# A nanobody against indolepyruvate oxidoreductase subunit beta

The surface this nanobody covers is a helix, a neighbouring strand and nearby loops on indolepyruvate oxidoreductase subunit beta from Eubacteriales. The binder's CDR2 loop lies against the helix, and its CDR3 loop runs along the strand. All structures here are modelled, so every effect on binding is a prediction rather than a measurement.

Target sequence: MKTKNIMIVGVGGQGTLLTSRILGGLAMDAGYDVKLSEVHGMAQRGGSVVTFVRYGDQVAEPIVEEGLADVIIAFERLEALRYAHFLKPDGVMILNDWRIDPMPVVIGAAQYPEHIIETLEQTHKVYTINATEEAKKLGNPRVFNMIVLGMASRHMDFSRDQWYQVIEKAVPPKTIEINKKAFETGAAQ

Starting nanobody: QVQLVESGGGLVQAGGSLRLSCAVSGRTSSNSLFGWFRQAPGKEREFVATISSRIGLTLYADSVKGRFTISRDTAKNMVFLQMNSLKIEDTALYYCAVIASDHISFSKKAERYDYWGQGTQVTVSS

Folding the sequences together gives this model.
């Protein structure tokens, strides 16, 4: 199997660790080698976080080169735009439609770009969901990242049972059912 | 350089328990992946369990799932394998191994592990 390249992009604190656990476990359960790396990319502190998840029969390098990502999972709008150049021409962007202002915007030194989703759609396949609102509708705002993963699952080559087995291992036992429900909410999109 | 020294092997009756220990010395990172492998006479070395405390991931071979538990004590630089409900087919030489990388790497394949212990024998009798 050829190496698959997944990028997870966002701002610190947006659940990249859980996403990494699930994708890592999923690929390992399928018998693949996995390399994960976390890079403080273009921002210095408290900002941009990029995780590379690479899996396949043989994975030589932990970092994804530009233009080679099969899937980008983005938890924040601007981070999606910042890293879009990593996506393959036929790759897929899965985007949590959520805004977190970087420090230059907070202090008034820059403006948050408008029309990010429209811009991305001009050159990439983009699937969006306001996972924060969907998680609130489910009664648990903490499951927004599982909703995003549910949407991403439609563009990955793993069965529903493979996803559930990993989710059961990755989340606290008391939260398994709400996390599965969140996953299904995203997968229905 | 990383050194791994296993201990805790021995003779045990079927249905019994053993706890294997792996003392880790040398340079490792929080990204290092530790695993246990075993090799029965005349068979290939097989994956038993792996642990990454960095992302909280543990994985087990199907043949030991529910019976064996891998754990790590980072403060003491130890890796453990708790083996319960032992069966005759668990008889093997058990190895501790590590992928010592600056990046988190996972594999069930023995050839991906950089450093190995000498092994500790586990013998299960009827």
């Amino acid at each position: 199997m050829k190496t698959k390249n997944i990028m997870i992009v966002g701002v610190g604190g947006q659940g990249t660790l859980l996403t990494s656990r699930i994708l890592g476990g999923l690929a390992m359960d399928a018998g693949y080698d996995v390399k994960l790396s976390e890079v403080h990319g273009m921002a210095q502190r408290g900002g941009s976080v990029v995780t590379f998840v690479r899996y396949g029969d043989q994975v030589a390098e932990p970092i994804v080169e530009e233009g080679l990502a099969d899937v980008i999972i983005a938890f924040e709008r601007l981070e999606a735009l910042r890293y879009a150049h990593f996506l393959k021409p036929d790759g897929v962007m899965i985007l949590n439609d959520w805004r977190i202002d970087p420090m230059p915007v907070v202090i008034g030194a820059a403006q948050y770009p408008e029309h990010i989703i429209e811009t991305l759609e001009q050159t990439h396949k983009v699937y969006t969901i306001n996972a924060t609102e969907e998680a609130k509708k489910l009664g648990n705002p903490r499951v927004f990242n599982m909703i995003v993963l549910g949407m991403a699952s439609r563009h990955m080559d793993f069965s529903r049972d493979q996803w559930y087995q990993v989710i059961e291992k990755a989340v606290p036992p008391k939260t398994i059912e709400i996390n599965k429900k969140a996953f299904e909410t995203g997968a229905a999109q | 350089q990383v050194q791994l020294v296993e201990s805790g092997g021995g003779l045990v009756q079927a249905g019994g328990s053993l706890r294997l220990s792996c003392a880790v010395s040398g340079r490792t990172s929080s990204n290092s992946l530790f695993g246990w492998f075993r090799q029965a006479p005349g068979k290939e070395r097989e994956f038993v369990a792996t642990i990454s405390s960095r992302i909280g991931l543990t994985l087990y071979a199907d043949s030991v799932k529910g019976r064996f538990t891998i754990s790590r004590d980072t403060a003491k630089n130890m890796v453990f394998l708790q083996m319960n409900s032992l069966k005759i087919e668990d008889t093997a030489l058990y190895y501790c191994a590590v992928i010592a990388s600056d990046h988190i790497s996972f594999s069930k394949k023995a050839e991906r592990y950089d450093y190995w212990g000498q092994g500790t024998q586990v013998t299960v009798s009827s």

Residues are numbered sequentially along each chain, without an antibody numbering scheme. Each mutant is made from the current lead, the best design so far, and compared with it.

## CDR2 at the helix and CDR3 along the strand

Binder G56 makes a backbone hydrogen bond to target R21, so what does G56W do?

It is predicted to destabilize the complex, and the starting design remains the current lead. The mutant's placement is too uncertain to assign contacts. Tryptophan may be too bulky here, or the loop may need glycine's backbone freedom.

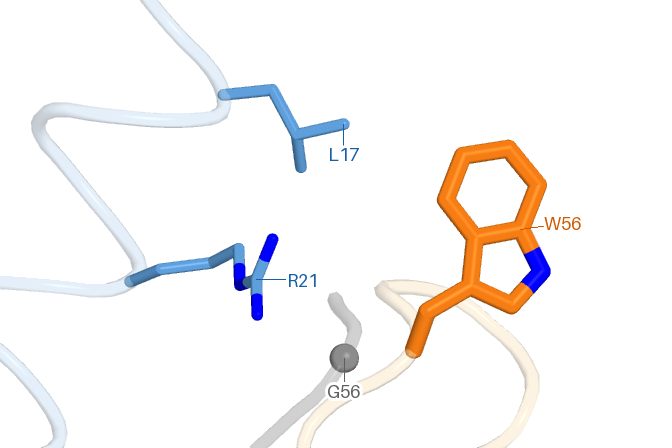
G56W near target L17 and R21, with the old side chain gray, the new one orange and target residues blue. Each close-up shows one of several predicted models, with close polar atoms joined by dashes; the text follows the consensus of the predictions, so the two can differ.

Binder R112 rests against target D33, forms a salt bridge with it and hydrogen-bonds to the backbone of target D57. What follows from R112G?

Predicted affinity is far lower, and the edit is dropped. No reliable binding geometry emerges, probably because glycine has no side chain to make any of those interactions.

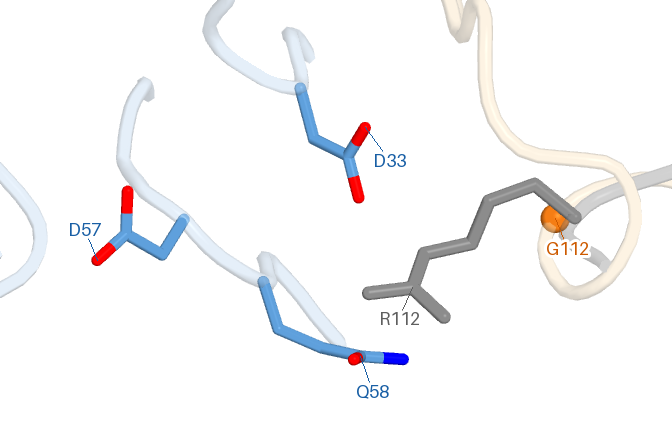
R112G with target D33, D57 and Q58.

What if R112K puts lysine in place of the arginine that reaches target D33 and D57?

This mutant scores below the current lead and is set aside, its contacts unresolved. Positive charge alone seems insufficient. Arginine's longer reach and multiple hydrogen-bond donors may let it engage both partners at once.

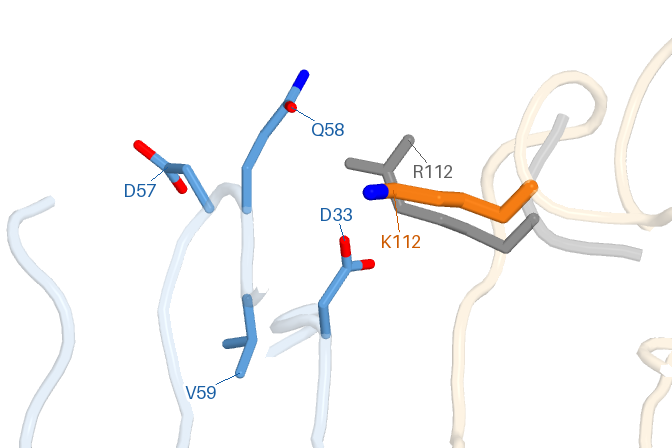
R112K with target D33, D57, Q58 and V59.

Binder F106 lies against target M28, V34 and L36, and its backbone hydrogen-bonds to that of V34. How does F106N fare?

The modelled interface deteriorates sharply, so phenylalanine stays. The mutant cannot be placed with confidence, but a small polar amide is likely a poor partner for these hydrophobic side chains.

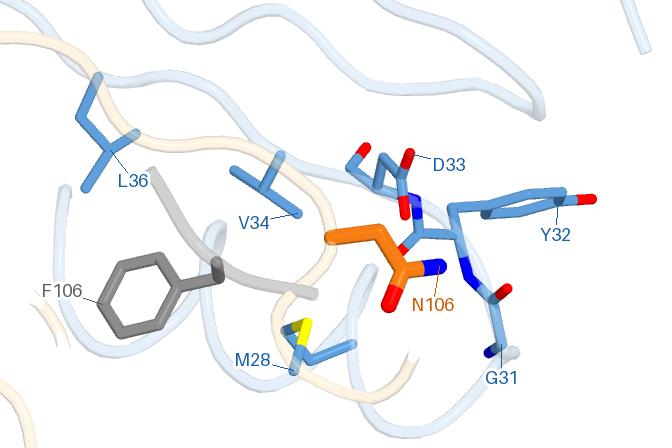
F106N overlaid on the earlier design's pose, with target M28, Y32, V34 and L36.

Binder S107 hydrogen-bonds to target D33. What is the effect of S107V?

The edit is predicted to be very damaging and is discarded. Although the resulting geometry is uncertain, valine has no hydroxyl to offer the aspartate, and its branched side chain may crowd it.

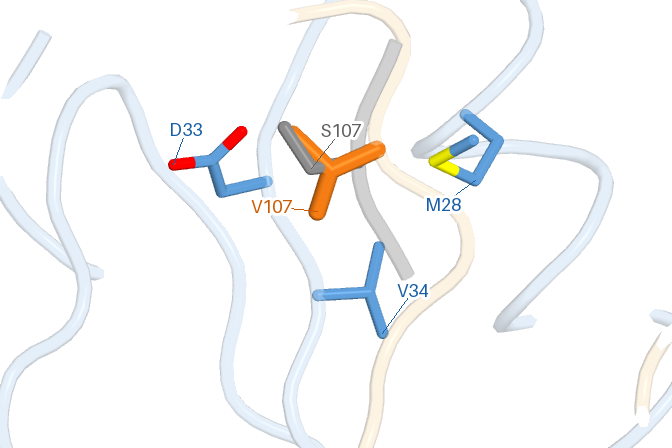
S107V overlaid on the earlier design's pose, with target M28, D33 and V34.

How does R112S affect the design, given arginine's bonds to target D33 and the D57 backbone?

Predicted affinity is lower, and arginine is retained. There is no dependable model of the new contacts. Serine is presumably too short to span both partners, and it cannot form a salt bridge.

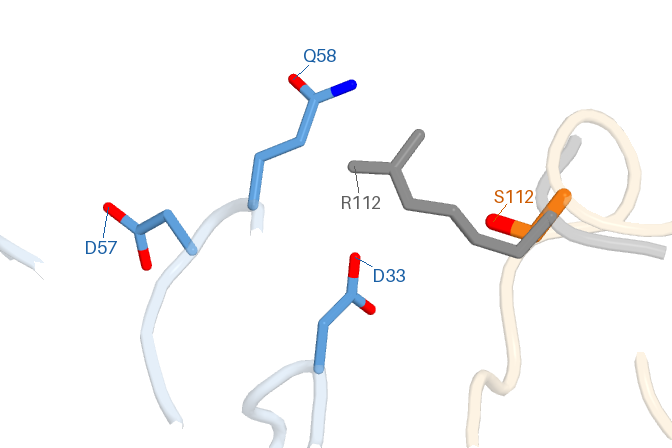
R112S with target D33, D57 and Q58.

Binder K109 also touches target D33, pairs with its charge and hydrogen-bonds to the target D57 backbone. What happens with K109N?

It is predicted to destabilize the complex severely and is not kept. The binding mode becomes unclear. Asparagine is shorter and neutral, which suggests that this acidic spot favors long, positive side chains at both 109 and 112.

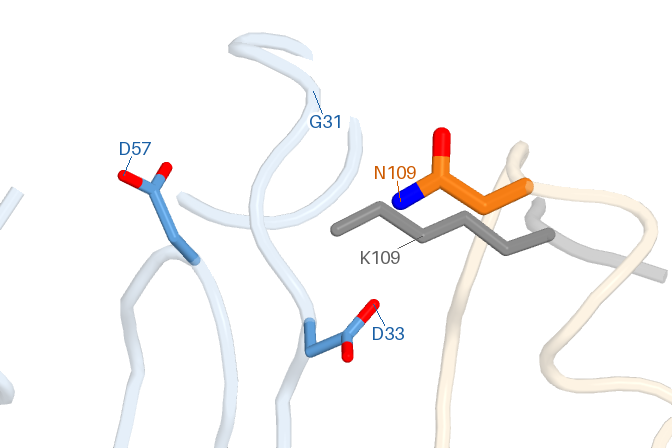
K109N with target G31, D33 and D57.

## The helix face and the start of the strand

Binder I55 contacts target L17 and R21 and makes a backbone hydrogen bond to R21. Where does I55T rank?

It scores far below the current lead, which is still the starting design. With no trustworthy placement, one can only infer that the smaller, more polar threonine covers target L17 less well.

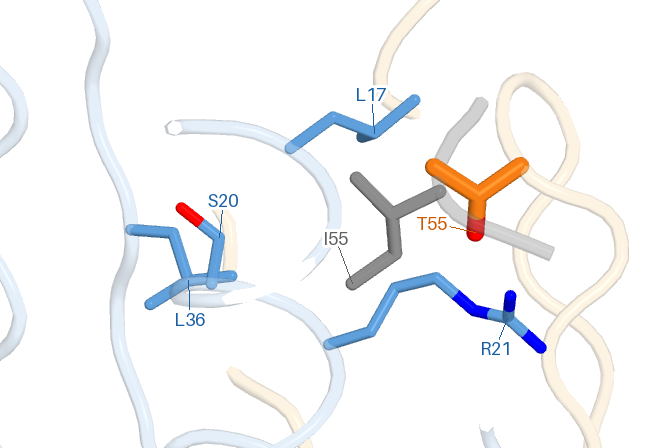
I55T overlaid on the earlier design's pose, with target L17, S20, R21 and L36.

Binder K108 leans on target M28 and hydrogen-bonds to its backbone. What does K108Q bring?

The edit is predicted to stabilize the complex, and this mutant becomes the current lead. Q108 keeps the hydrogen bond but loses the close packing against M28 in this model, while binder L59 gains a contact with target D29. A neutral donor appears sufficient here, though the contacts do not clearly explain the advantage.

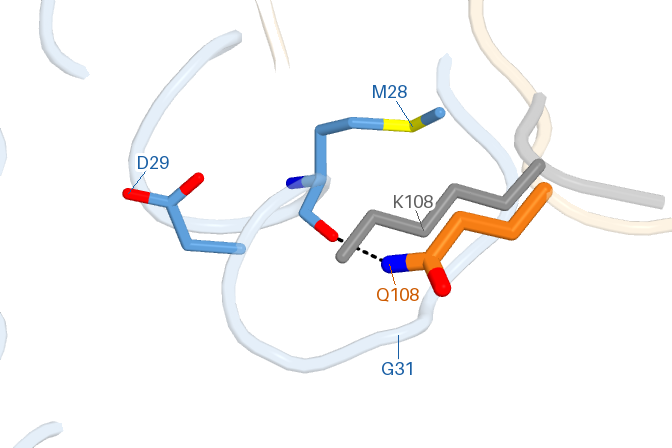
K108Q with target M28, D29 and G31.

With binder Q108 now hydrogen-bonded to the backbone of target M28, what does Q108D do?

Predicted affinity is much lower, so glutamine stays. The mutant's position on the target is unresolved. Unlike lysine and glutamine, aspartate cannot donate a side-chain hydrogen bond to a backbone carbonyl, and nearby target D29 may repel it.

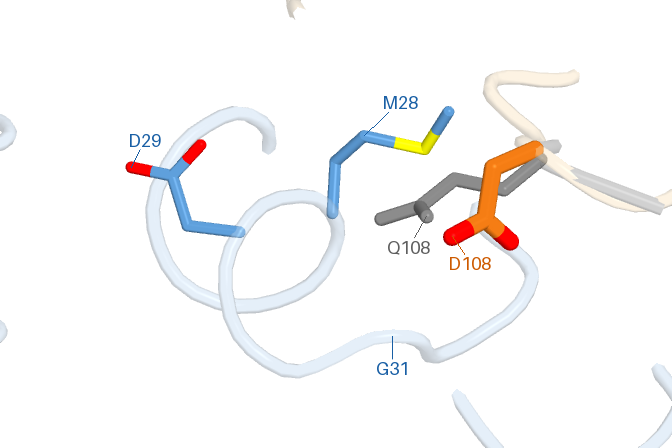
Q108D overlaid on the earlier design's pose, with target M28, D29 and G31.

What if S107K replaces the serine that hydrogen-bonds to target D33?

The modelled interface deteriorates greatly, and the edit is rejected. No new contacts can be assigned reliably. Although lysine's charge complements aspartate, this result and that of S107V suggest a tight space suited to a small polar group.

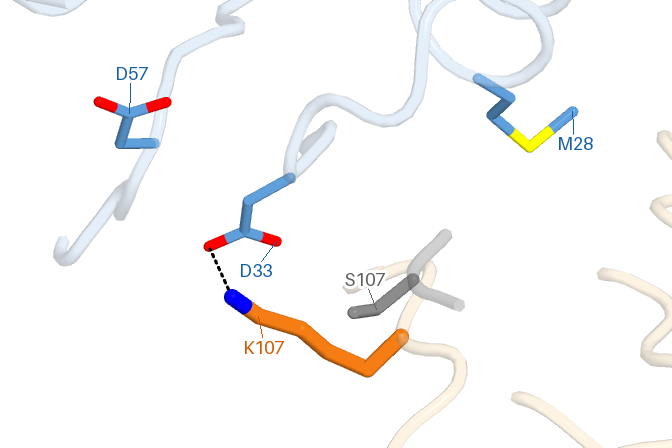
S107K with target M28, D33 and D57.

Binder L59 touches target M28 and D29 in the current lead. How does L59V compare?

Predicted affinity is higher, making K108Q+L59V the current lead. Valine keeps the M28 contact and gives up D29, while binder H103 loses a contact with target K35. These losses do not explain the gain, though a shorter side chain may fit more easily beside M28.

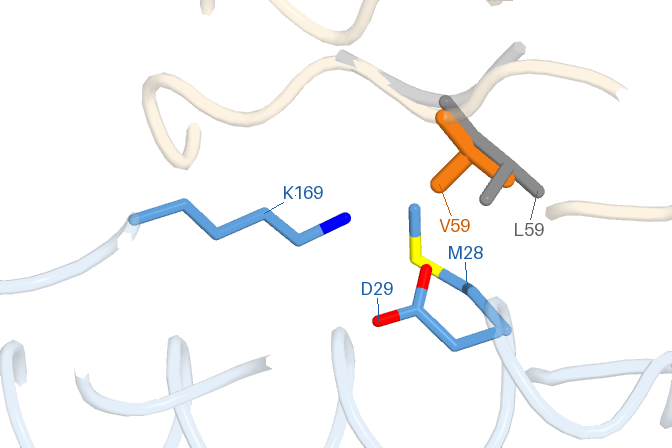
L59V with target M28, D29 and K169.

## The patch between helix and strand

Binder F106 now sits against target M28 and V34, still bonded backbone to backbone with V34. What comes of F106S?

The edit is predicted to be highly damaging and is left behind. Its bound arrangement is uncertain. As with asparagine, a small polar residue probably leaves the hydrophobic patch poorly covered.

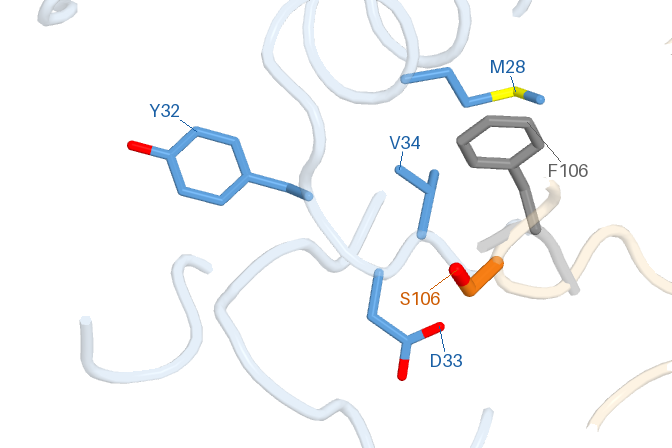
F106S with target M28, Y32, D33 and V34.

And what comes of F106L, at the same contact with target M28 and V34?

The modelled interface improves, and the current lead becomes K108Q+L59V+F106L. Leucine preserves both contacts and the backbone hydrogen bond, and it also reaches target G24 and L36. Binder H103 regains target K35. A flexible, branched hydrocarbon may settle between helix and strand better than a flat ring, while supplying the nonpolar surface that serine and asparagine lack.

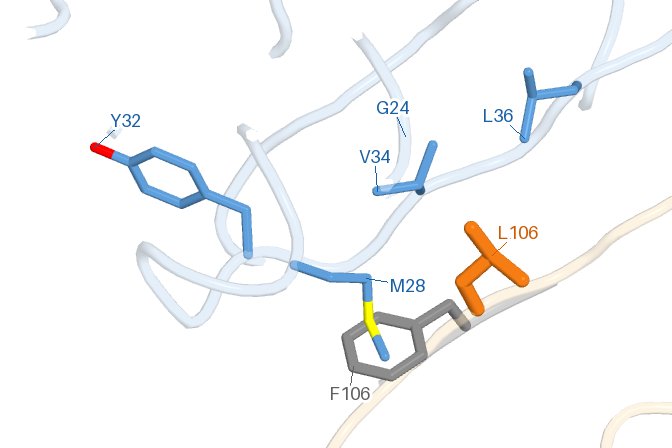
F106L with target G24, M28, Y32, V34 and L36.

## CDR2 along the helix

Binder L57 lies over target G25. What is the result of L57F?

The mutant scores below the current lead, so leucine remains. Phenylalanine keeps G25 and adds target V166 and K169. Elsewhere, binder T50 meets target M28, and binder I55 trades its packing against target L17 for R21. The ring may shift the loop away from L17, at a cost that the added contacts do not repay.

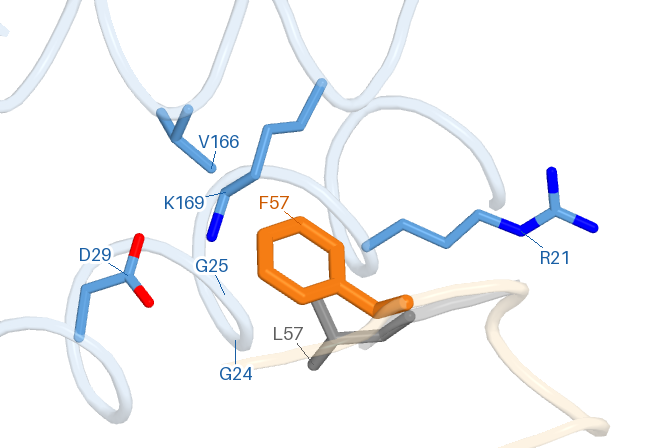
L57F with target R21, G25, V166 and K169.

Binder V59 touches target M28. What happens when V59L restores the original residue?

The reversal is predicted to destabilize the complex greatly, and valine is kept. The model no longer settles on a credible placement, even though earlier leads accommodate leucine here. Those leads carry F106, so positions 59 and 106, which both touch M28, may depend on each other.

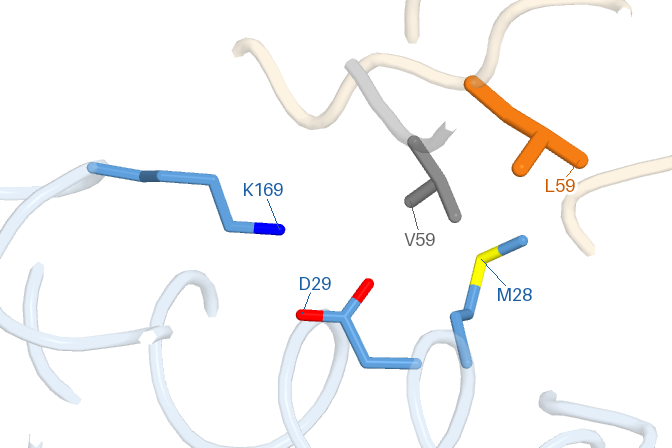
V59L with target M28, D29 and K169.

Binder I55 rests on target L17 and keeps its backbone hydrogen bond to target R21. How does I55R fare?

It scores far below the current lead and is not adopted. Its contacts cannot be read with confidence. Arginine would bring positive charge close to R21 and, like threonine, probably suits L17 less well than a hydrophobic side chain does.

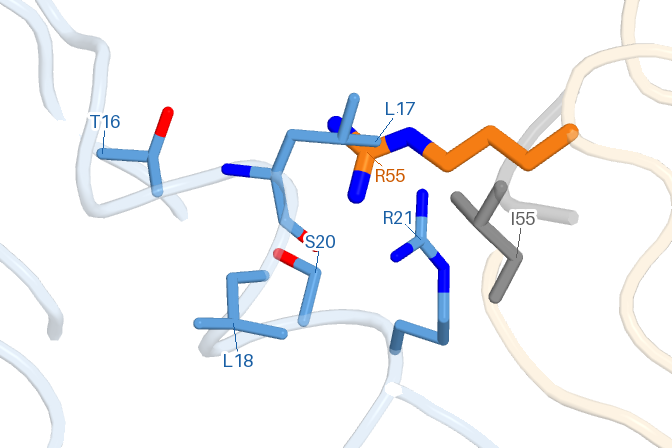
I55R overlaid on the earlier design's pose, with target L17, S20 and R21.

## The whole interface

The best design overall is L59V+F106L+K108Q. It scores far above the starting nanobody, and its interface is modelled with confidence.

Final sequence: QVQLVESGGGLVQAGGSLRLSCAVSGRTSSNSLFGWFRQAPGKEREFVATISSRIGLTVYADSVKGRFTISRDTAKNMVFLQMNSLKIEDTALYYCAVIASDHISLSQKAERYDYWGQGTQVTVSS

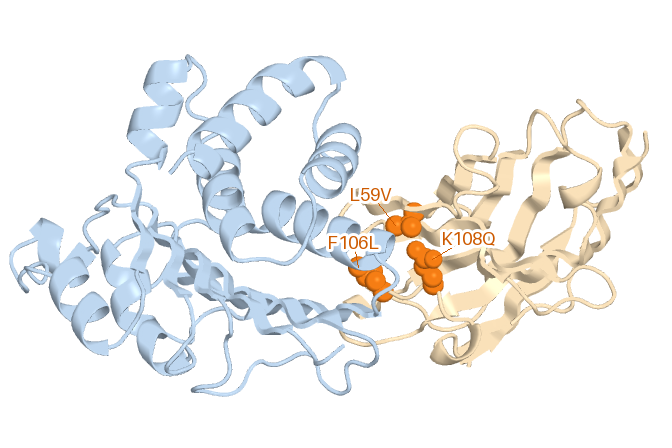
The final complex, with the target pale blue, the binder pale orange and the side chains that differ from the start as orange spheres.

What does this target want from a binder?

The predictions favor a CDR3 that pairs with the target strand, through backbone hydrogen bonds from binder I104 to target L36 and from binder L106 to target V34. Around target D33, they favor a small hydroxyl at binder position 107, lysine at 109 and arginine at 112, the last two also reaching the target D57 backbone. At binder position 108 they prefer glutamine, a neutral donor to the backbone of target M28.

On the helix side, the predictions favor aliphatic binder residues of moderate size: I55 against target L17, L57 over target G25, and V59 together with L106 around target M28. They argue against polar or charged residues at 55, small polar ones at 106, aromatic bulk at 56 or 57, larger side chains at 107 and negative charge at 108. They also disfavor shortening the basic side chains at 109 and 112, or combining leucine at 59 with leucine at 106.